The target is the addiction module toxin RelE from Vibrionaceae.

Target sequence: MIKIEFNLEQEHIRWFAEMHQLNSDILRRHILPKIRSGSYSIDIDYCEKTNSGIILSNLGHRVGSLTVFDTQSIK

Starting nanobody, numbered sequentially along the chain: EVQLVESGGGVVQPGGSLRLSCAASGFTIGERNMYWYRQAAGIERELIASISSGGSTYYVDSVKGRFTISRDNSENTMYLQMNSLRAEDTGLYYCARARLNFPRGSRVTIEDMHYWGQGTLVTVSS

Predicted starting complex, target first:
Amino acid sequence: MIKIEFNLEQEHIRWFAEMHQLNSDILRRHILPKIRSGSYSIDIDYCEKTNSGIILSNLGHRVGSLTVFDTQSIK
Amino acid sequence: EVQLVESGGGVVQPGGSLRLSCAASGFTIGERNMYWYRQAAGIERELIASISSGGSTYYVDSVKGRFTISRDNSENTMYLQMNSLRAEDTGLYYCARARLNFPRGSRVTIEDMHYWGQGTLVTVSS
Repeated sequence: MIKIEFNLEQEHIRWFAEMHQLNSDILRRHILPKIRSGSYSIDIDYCEKTNSGIILSNLGHRVGSLTVFDTQSIK
Repeated sequence: EVQLVESGGGVVQPGGSLRLSCAASGFTIGERNMYWYRQAAGIERELIASISSGGSTYYVDSVKGRFTISRDNSENTMYLQMNSLRAEDTGLYYCARARLNFPRGSRVTIEDMHYWGQGTLVTVSS
């Protein structure tokens, strides 16, 4: 199980989720329901060196971040 | 400005080897997921291999065991070592990069690729 902490800066919320795979579709599924209704899509720019990512709006603005724990489960 | 330039293509007999190079400029190649695609005549470009920023590699079944993707960060260059070449490997080979880095379990499509090289031709014939 891969454990991820999400942070949405405009909404001021943080939460954890667990997943079997680390991929952009699964990450988006955890993020989109918590985004304010004016945003229909997001992008994630991920860094393997830090095991973290920046959550971007469809306009390319940073709206949050995520951090991946227990990265040794990622293959 | 991001640029990718492939080289190393040529004519080779079946069973032969070639090493392709993809020289990158405008970014640090070791910080990005990088991809090799190929295009046979009359067919859409297909992903054949990738290397993540962390060094994890992926190969499609048709090339697994014969092709090896690698990179040299000091030369800002990615490589594709192609061994045991077959007639069906004939085609135009492209290196590519997406705008964003995807986590290494992510499905990646050709539409995610924003930067392409010009291609280098590989011909496998007797």

All structures and effects on binding described here are computational predictions, not measurements.

## Mutant 1

Ser53Asn in CDR2 and Arg104Glu in CDR3 are made in the starting nanobody, which serves as the working design. It has no reliable placement on RelE, so neither original residue has assignable contacts. Predicted affinity falls. The mutant cannot be placed reliably either, and no contact explains the effect of the larger amide at position 53 or the charge reversal at 104.

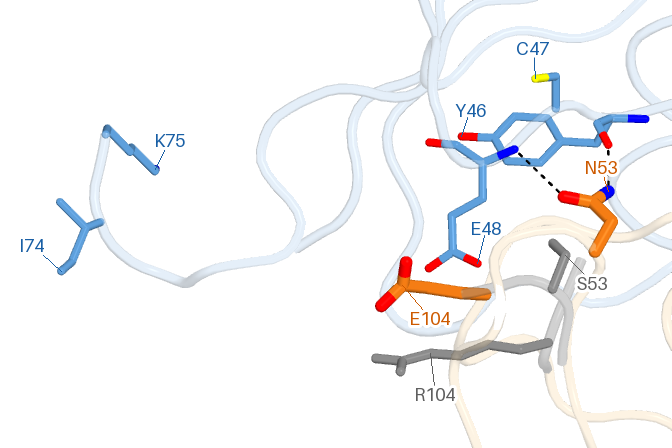
Arg104Glu and Ser53Asn, with old side chains in gray, new ones in orange, and target Tyr46, Cys47, Glu48, Ile74 and Lys75 in blue. These views use one predicted model apiece and draw its polar contacts as dashes; the text follows the consensus of the predictions, so the two can differ.

## Mutant 2

Pro103Ile and Gly105Thr replace two CDR3 residues whose partners are undefined. The modelled interface deteriorates, and the binding mode remains uncertain. Proline restricts the backbone and glycine permits unusual turns, so exchanging both for β-branched residues may alter the shape of the loop.

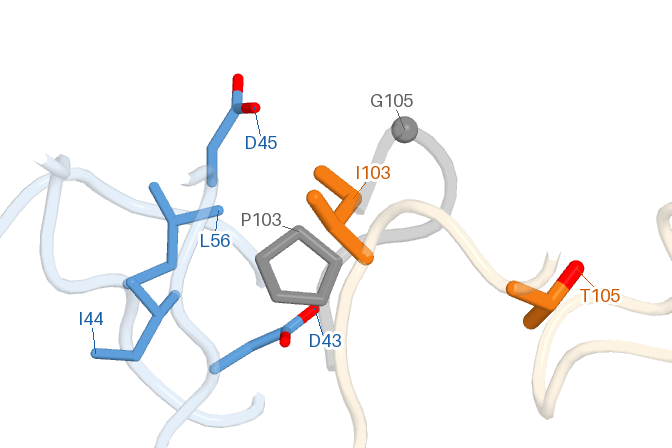
Pro103Ile and Gly105Thr with target Asp43, Ile44, Asp45 and Leu56, the old binder superposed on the new pose.

## Mutant 3

Gly54Asn in CDR2 and Gly105Glu in CDR3 add polar side chains at two glycines with no established contacts. Predicted affinity is lower than for the starting design. No dependable pose emerges, so a cost from reduced backbone freedom is only a conjecture.

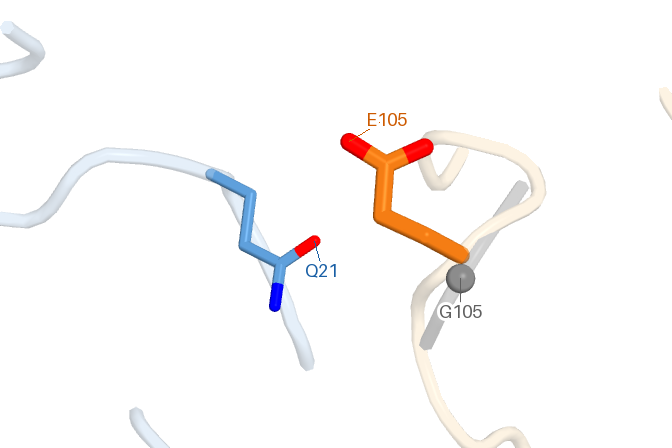
Gly105Glu with target Gln21, the old binder superposed on the new pose.

## Mutant 4

Arg104Asp and Ser106Asp put short acidic side chains at two CDR3 positions whose surroundings are unresolved. Predicted affinity falls. The segment becomes more negative, but the mutant's placement is too uncertain to tie the loss to any target residue.

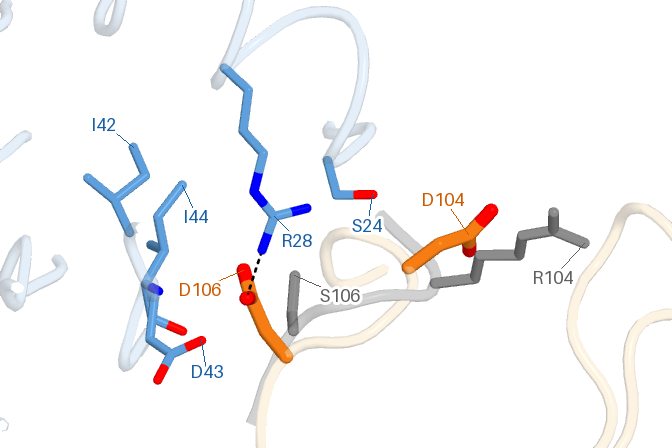
Ser106Asp and Arg104Asp with target Ser24, Arg28, Asp43 and Ile44, the old binder superposed on the new pose.

## Mutant 5

Arg32Asn removes a positive charge from CDR1, and Ser52Ala removes a hydroxyl from CDR2. Neither original residue has a defined partner. The modelled interface deteriorates, with no trustworthy contacts to explain why. The starting sequence remains the working design.

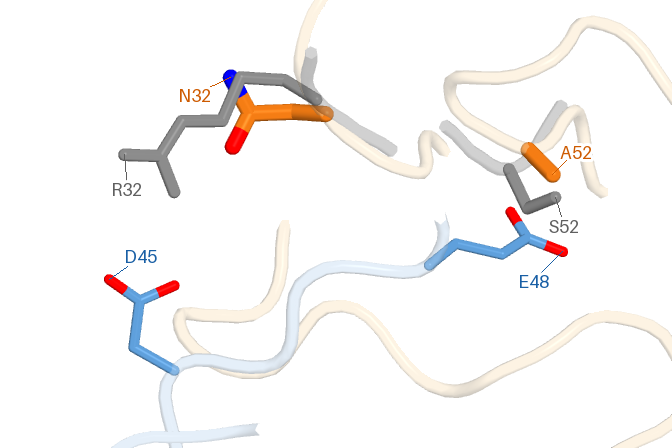
Arg32Asn and Ser52Ala with target Asp45 and Glu48.

## Mutant 6

Arg104Gln and His114Glu place a neutral amide and an acid at two CDR3 positions without assignable contacts. Predicted affinity rises sharply, and the nanobody now adopts a well-defined pose. Its Gln104 rests against target Glu48 and Ile74, whereas its Glu114 makes no persistent contact with RelE.

Glutamine may suit this spot because it is less bulky than arginine and, unlike the acids in mutants 1 and 4, is not repelled by target Glu48. Binder Glu114 could instead act indirectly, through loop conformation or overall charge, so neither mutation can be credited alone. Both are carried forward in the new working design.

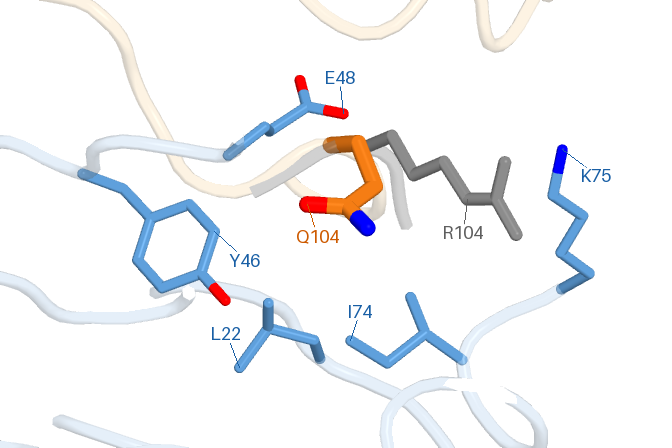
Arg104Gln with target Leu22, Tyr46, Glu48, Ile74 and Lys75.

## Mutant 7

Arg99His and Asn101Tyr alter the first part of CDR3. In the working design, Arg99 forms a salt bridge with target Asp43, and the backbone of Asn101 hydrogen-bonds to target Asp45 and to the backbone of target Tyr46. Predicted affinity is far lower, and the defined pose is lost. Histidine is shorter than arginine and mostly uncharged, so it probably cannot sustain the salt bridge. The tyrosine ring may also crowd the pairing of the two main chains.

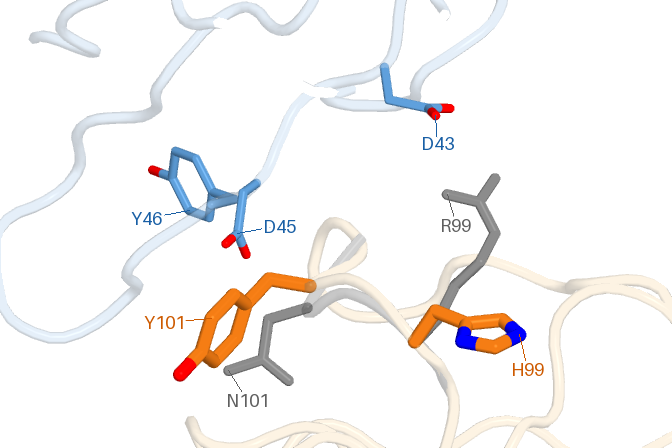
Asn101Tyr and Arg99His, overlaid on the earlier pose, with target Asp43, Asp45 and Tyr46.

## Mutant 8

Ser53Asp and Ser56Asp add negative charge to CDR2. Binder Ser53 hydrogen-bonds to target Glu48, which binder Ser56 only grazes. The modelled interface deteriorates severely, leaving no credible placement. The likely cause is repulsion, since carboxylates now stand where neutral hydroxyls faced an acidic side chain.

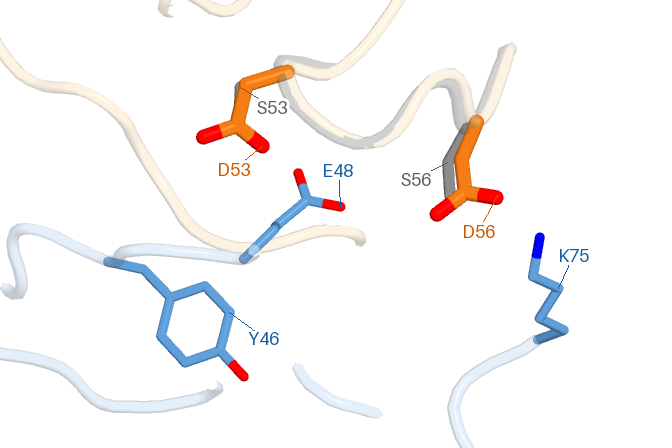
Ser53Asp and Ser56Asp, overlaid on the earlier pose, with target Tyr46, Glu48 and Lys75.

## Mutant 9

Ser52His and Ser106His enlarge a serine in CDR2 and another in CDR3. Binder Ser52 hydrogen-bonds to target Glu48, while binder Ser106 lies against target Asn23 and hydrogen-bonds to the side chain and backbone of target Ser24. Predicted affinity falls steeply, and the new contacts cannot be resolved. Both sites appear to use a small hydroxyl at close range, a geometry that an imidazole ring is unlikely to reproduce.

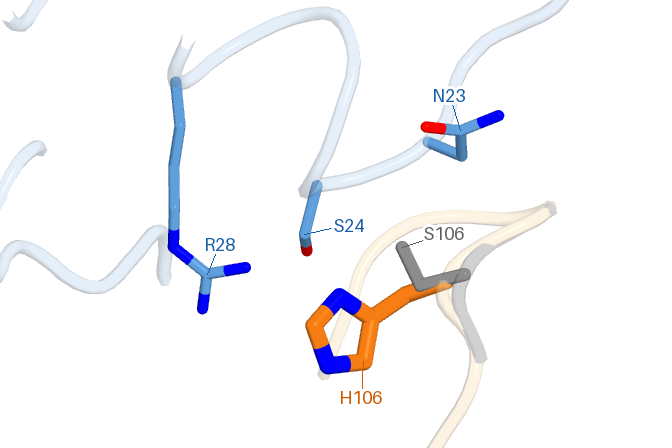
Ser106His, overlaid on the earlier pose, with target Asn23, Ser24 and Arg28.

## Mutant 10

Asn101Asp is combined with Met113Phe in CDR3. Binder Asn101 bonds through its backbone to target Asp45 and Tyr46, whereas binder Met113 has no lasting contact with RelE. The result is a much lower predicted affinity and no settled pose. Aspartate keeps nearly the shape of asparagine but brings a negative charge near target Asp45, which suggests repulsion. An indirect effect of the phenylalanine on the loop is also possible.

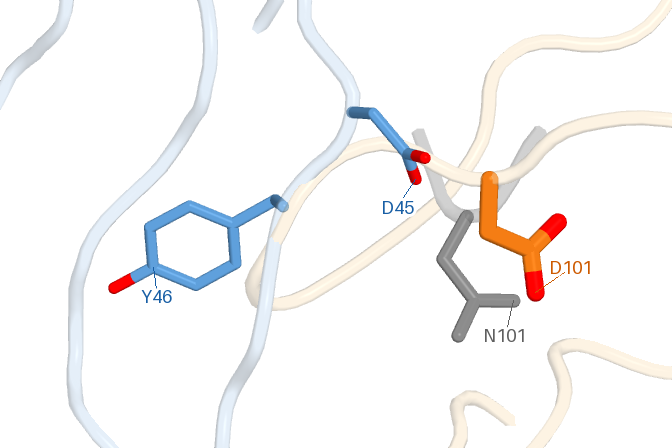
Asn101Asp, overlaid on the earlier pose, with target Asp45 and Tyr46.

## Mutant 11

Gly105Arg and Ser106Thr change adjacent CDR3 residues. Binder Gly105 shares a main-chain hydrogen bond with target Leu22, and binder Ser106 touches target Asn23 and hydrogen-bonds to target Ser24. The modelled interface improves.

The backbone of binder Arg105 now hydrogen-bonds to target Gln21, and binder Thr106 packs along target Leu22, Asn23 and Ser24 without the serine's hydrogen bonds. Nearby binder residues adjust as well. Leu100 exchanges target Leu56 for Ile44, Pro103 exchanges target Leu27 for Val68, Phe102 gains contact with target Ser24, and Asn101 loses its bond to target Asp45.

Threonine's extra methyl group may give a closer fit to the target loop, and replacing glycine may stiffen CDR3, but the two effects are not separated. Both mutations join the working design.

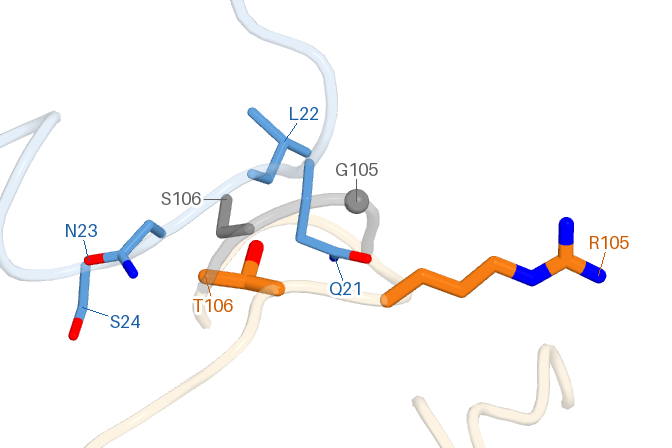
Ser106Thr and Gly105Arg with target Gln21, Leu22, Asn23 and Ser24, the old binder superposed on the new pose.

## Mutant 12

Asn101Leu and Pro103Val introduce branched hydrophobic side chains. Binder Asn101 pairs its backbone with that of target Tyr46, and binder Pro103 sits against target Leu22, Tyr46 and Val68. Predicted affinity falls markedly, and the nanobody can no longer be positioned with confidence. Valine is chemically compatible with this nonpolar patch, so the loss may reflect the missing backbone constraint of proline, the missing amide at 101, or both.

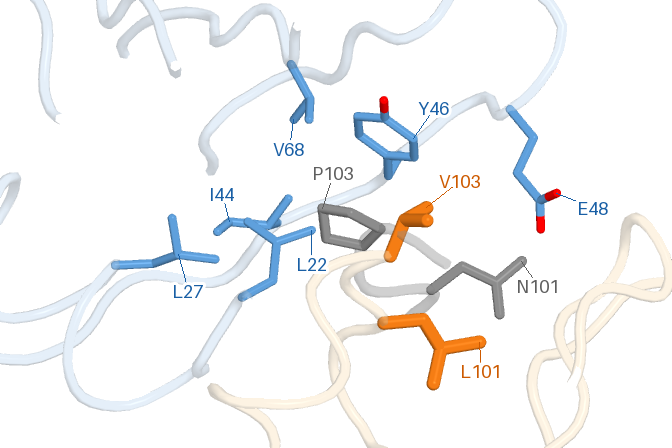
Pro103Val and Asn101Leu, overlaid on the earlier pose, with target Leu22, Leu27, Ile44, Tyr46, Glu48 and Val68.

## Mutant 13

Pro103Phe is paired with Arg107Ser. The proline occupies the nonpolar patch around target Tyr46, while the arginine leans on target Gln21 and makes main-chain hydrogen bonds with target Leu22 and Ser24. The modelled interface deteriorates greatly, with no clear binding mode remaining. Phenylalanine may be too large for the patch and lacks proline's rigid backbone. Serine could in principle keep the main-chain bonds, but offers little surface to target Gln21.

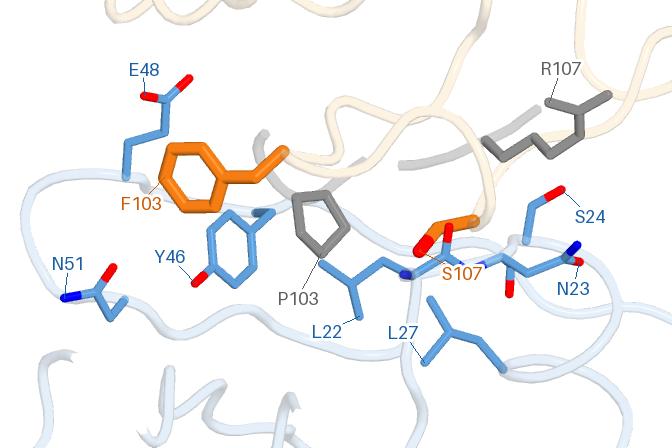
Pro103Phe and Arg107Ser, overlaid on the earlier pose, with target residues including Leu22, Asn23, Ser24 and Tyr46.

## Mutant 14

Asn101Ser shortens the binder residue that pairs with the backbone of target Tyr46. Asp112Phe replaces one that hydrogen-bonds to target Ser24 and forms a salt bridge with target Arg28. Predicted affinity is far lower, and the pose becomes indeterminate. A phenyl ring can make neither of the carboxylate's polar interactions, which plausibly contributes, although the serine may carry its own cost.

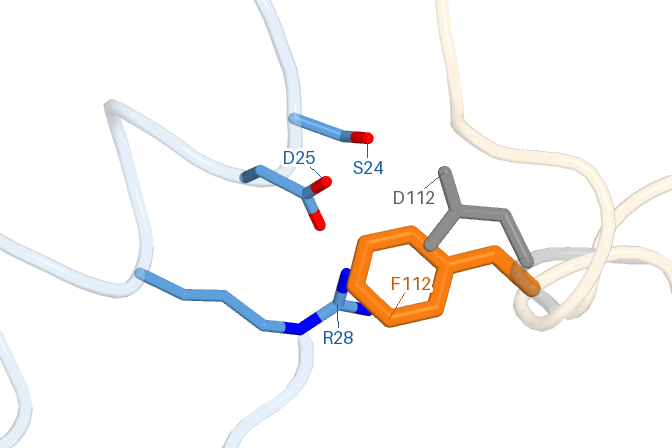
Asp112Phe, overlaid on the earlier pose, with target Ser24, Asp25 and Arg28.

## Mutant 15

Arg99His and Gln104Asn shorten two CDR3 side chains, the first salt-bridged to target Asp43 and the second resting on target Glu48. A large fall in predicted affinity follows, and no reliable contacts can be assigned. Arg99His also occurs in mutant 7 with a similar result, which is consistent with a need for the salt bridge, though it is not isolated in either case. Asparagine retains the amide at 104 but may lack the reach of glutamine.

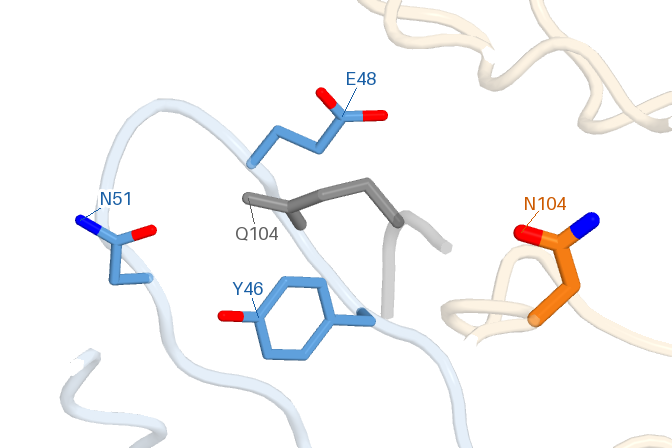
Gln104Asn, overlaid on the earlier pose, with target Tyr46, Glu48 and Asn51.

## Mutant 16

Pro103Arg puts a long, charged side chain where proline meets target Leu22, Tyr46 and Val68. Met113Leu changes a binder residue with no stable target contact. Predicted affinity is much lower.

The nanobody takes a different pose, in which its Arg103 lies against target Asp45, Tyr46 and Cys47 and forms a salt bridge with that aspartate. The arginine's backbone hydrogen-bonds to target Glu48 and to the main chain of target Tyr46, while binder Leu113 remains unengaged. These new interactions apparently do not compensate for giving up the previous arrangement, so a new salt bridge is not by itself evidence of a better design.

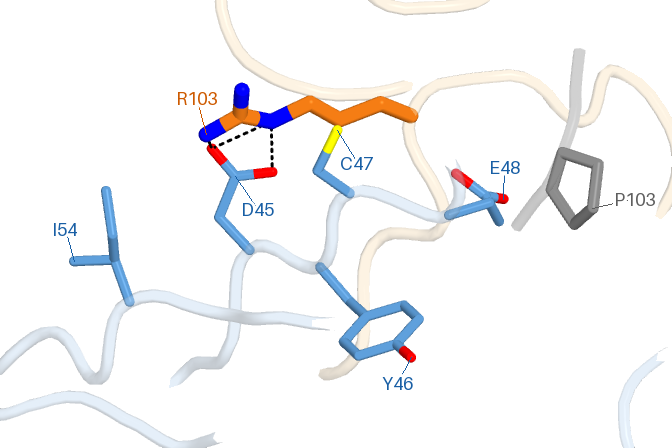
Pro103Arg with target Asp45, Tyr46, Cys47, Glu48 and Ile54, the old binder superposed on the new pose.

## Final design and target preferences

The best design is mutant 11, which carries Arg104Gln, Gly105Arg, Ser106Thr and His114Glu. Its interface is confidently modelled, and its predicted affinity is far higher than that of the starting nanobody.

Final sequence: EVQLVESGGGVVQPGGSLRLSCAASGFTIGERNMYWYRQAAGIERELIASISSGGSTYYVDSVKGRFTISRDNSENTMYLQMNSLRAEDTGLYYCARARLNFPQRTRVTIEDMEYWGQGTLVTVSS

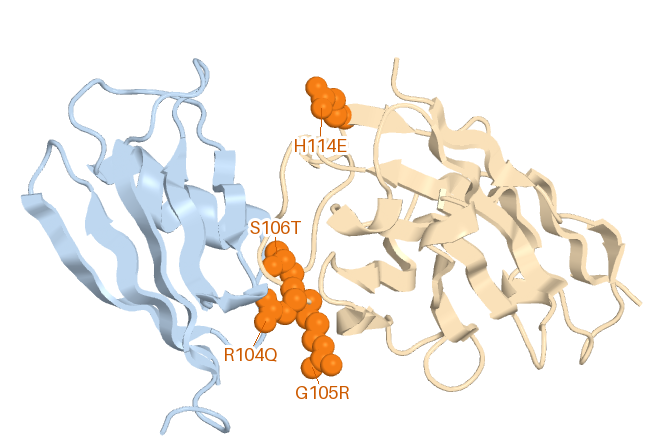
The final complex, with RelE in pale blue, the nanobody in pale orange, and side chains that differ from the start as orange spheres.

The predictions favor a binder whose CDR3 spans the target strand from Asp43 to Tyr46 and the target segment from Gln21 to Ser24. Along the strand, binder Leu100 supplies packing and binder Asn101 pairs backbone to backbone, while the compact, rigid binder Pro103 covers target Leu22, Tyr46 and Val68. Against the other segment, binder Phe102, Thr106 and Tyr58 supply packing, and binder Arg105 and Arg107 contribute backbone hydrogen bonds, with a small side chain apparently preferred at 106.

Complementary charges flank this core, with binder Arg99 facing target Asp43 and binder Asp112 facing target Arg28. Around target Glu48, the predictions favor neutral partners, namely small CDR2 residues such as Ser52 and Gly54, and glutamine at binder position 104.

Because every mutant combines two mutations, preferences at single positions remain inferences. On that basis, the predictions favor avoiding acids opposite target Asp45 and Glu48, bulky rings at binder positions 52 and 106, replacement of binder Asn101 or Pro103, and removal of the binder's charges at 99 and 112.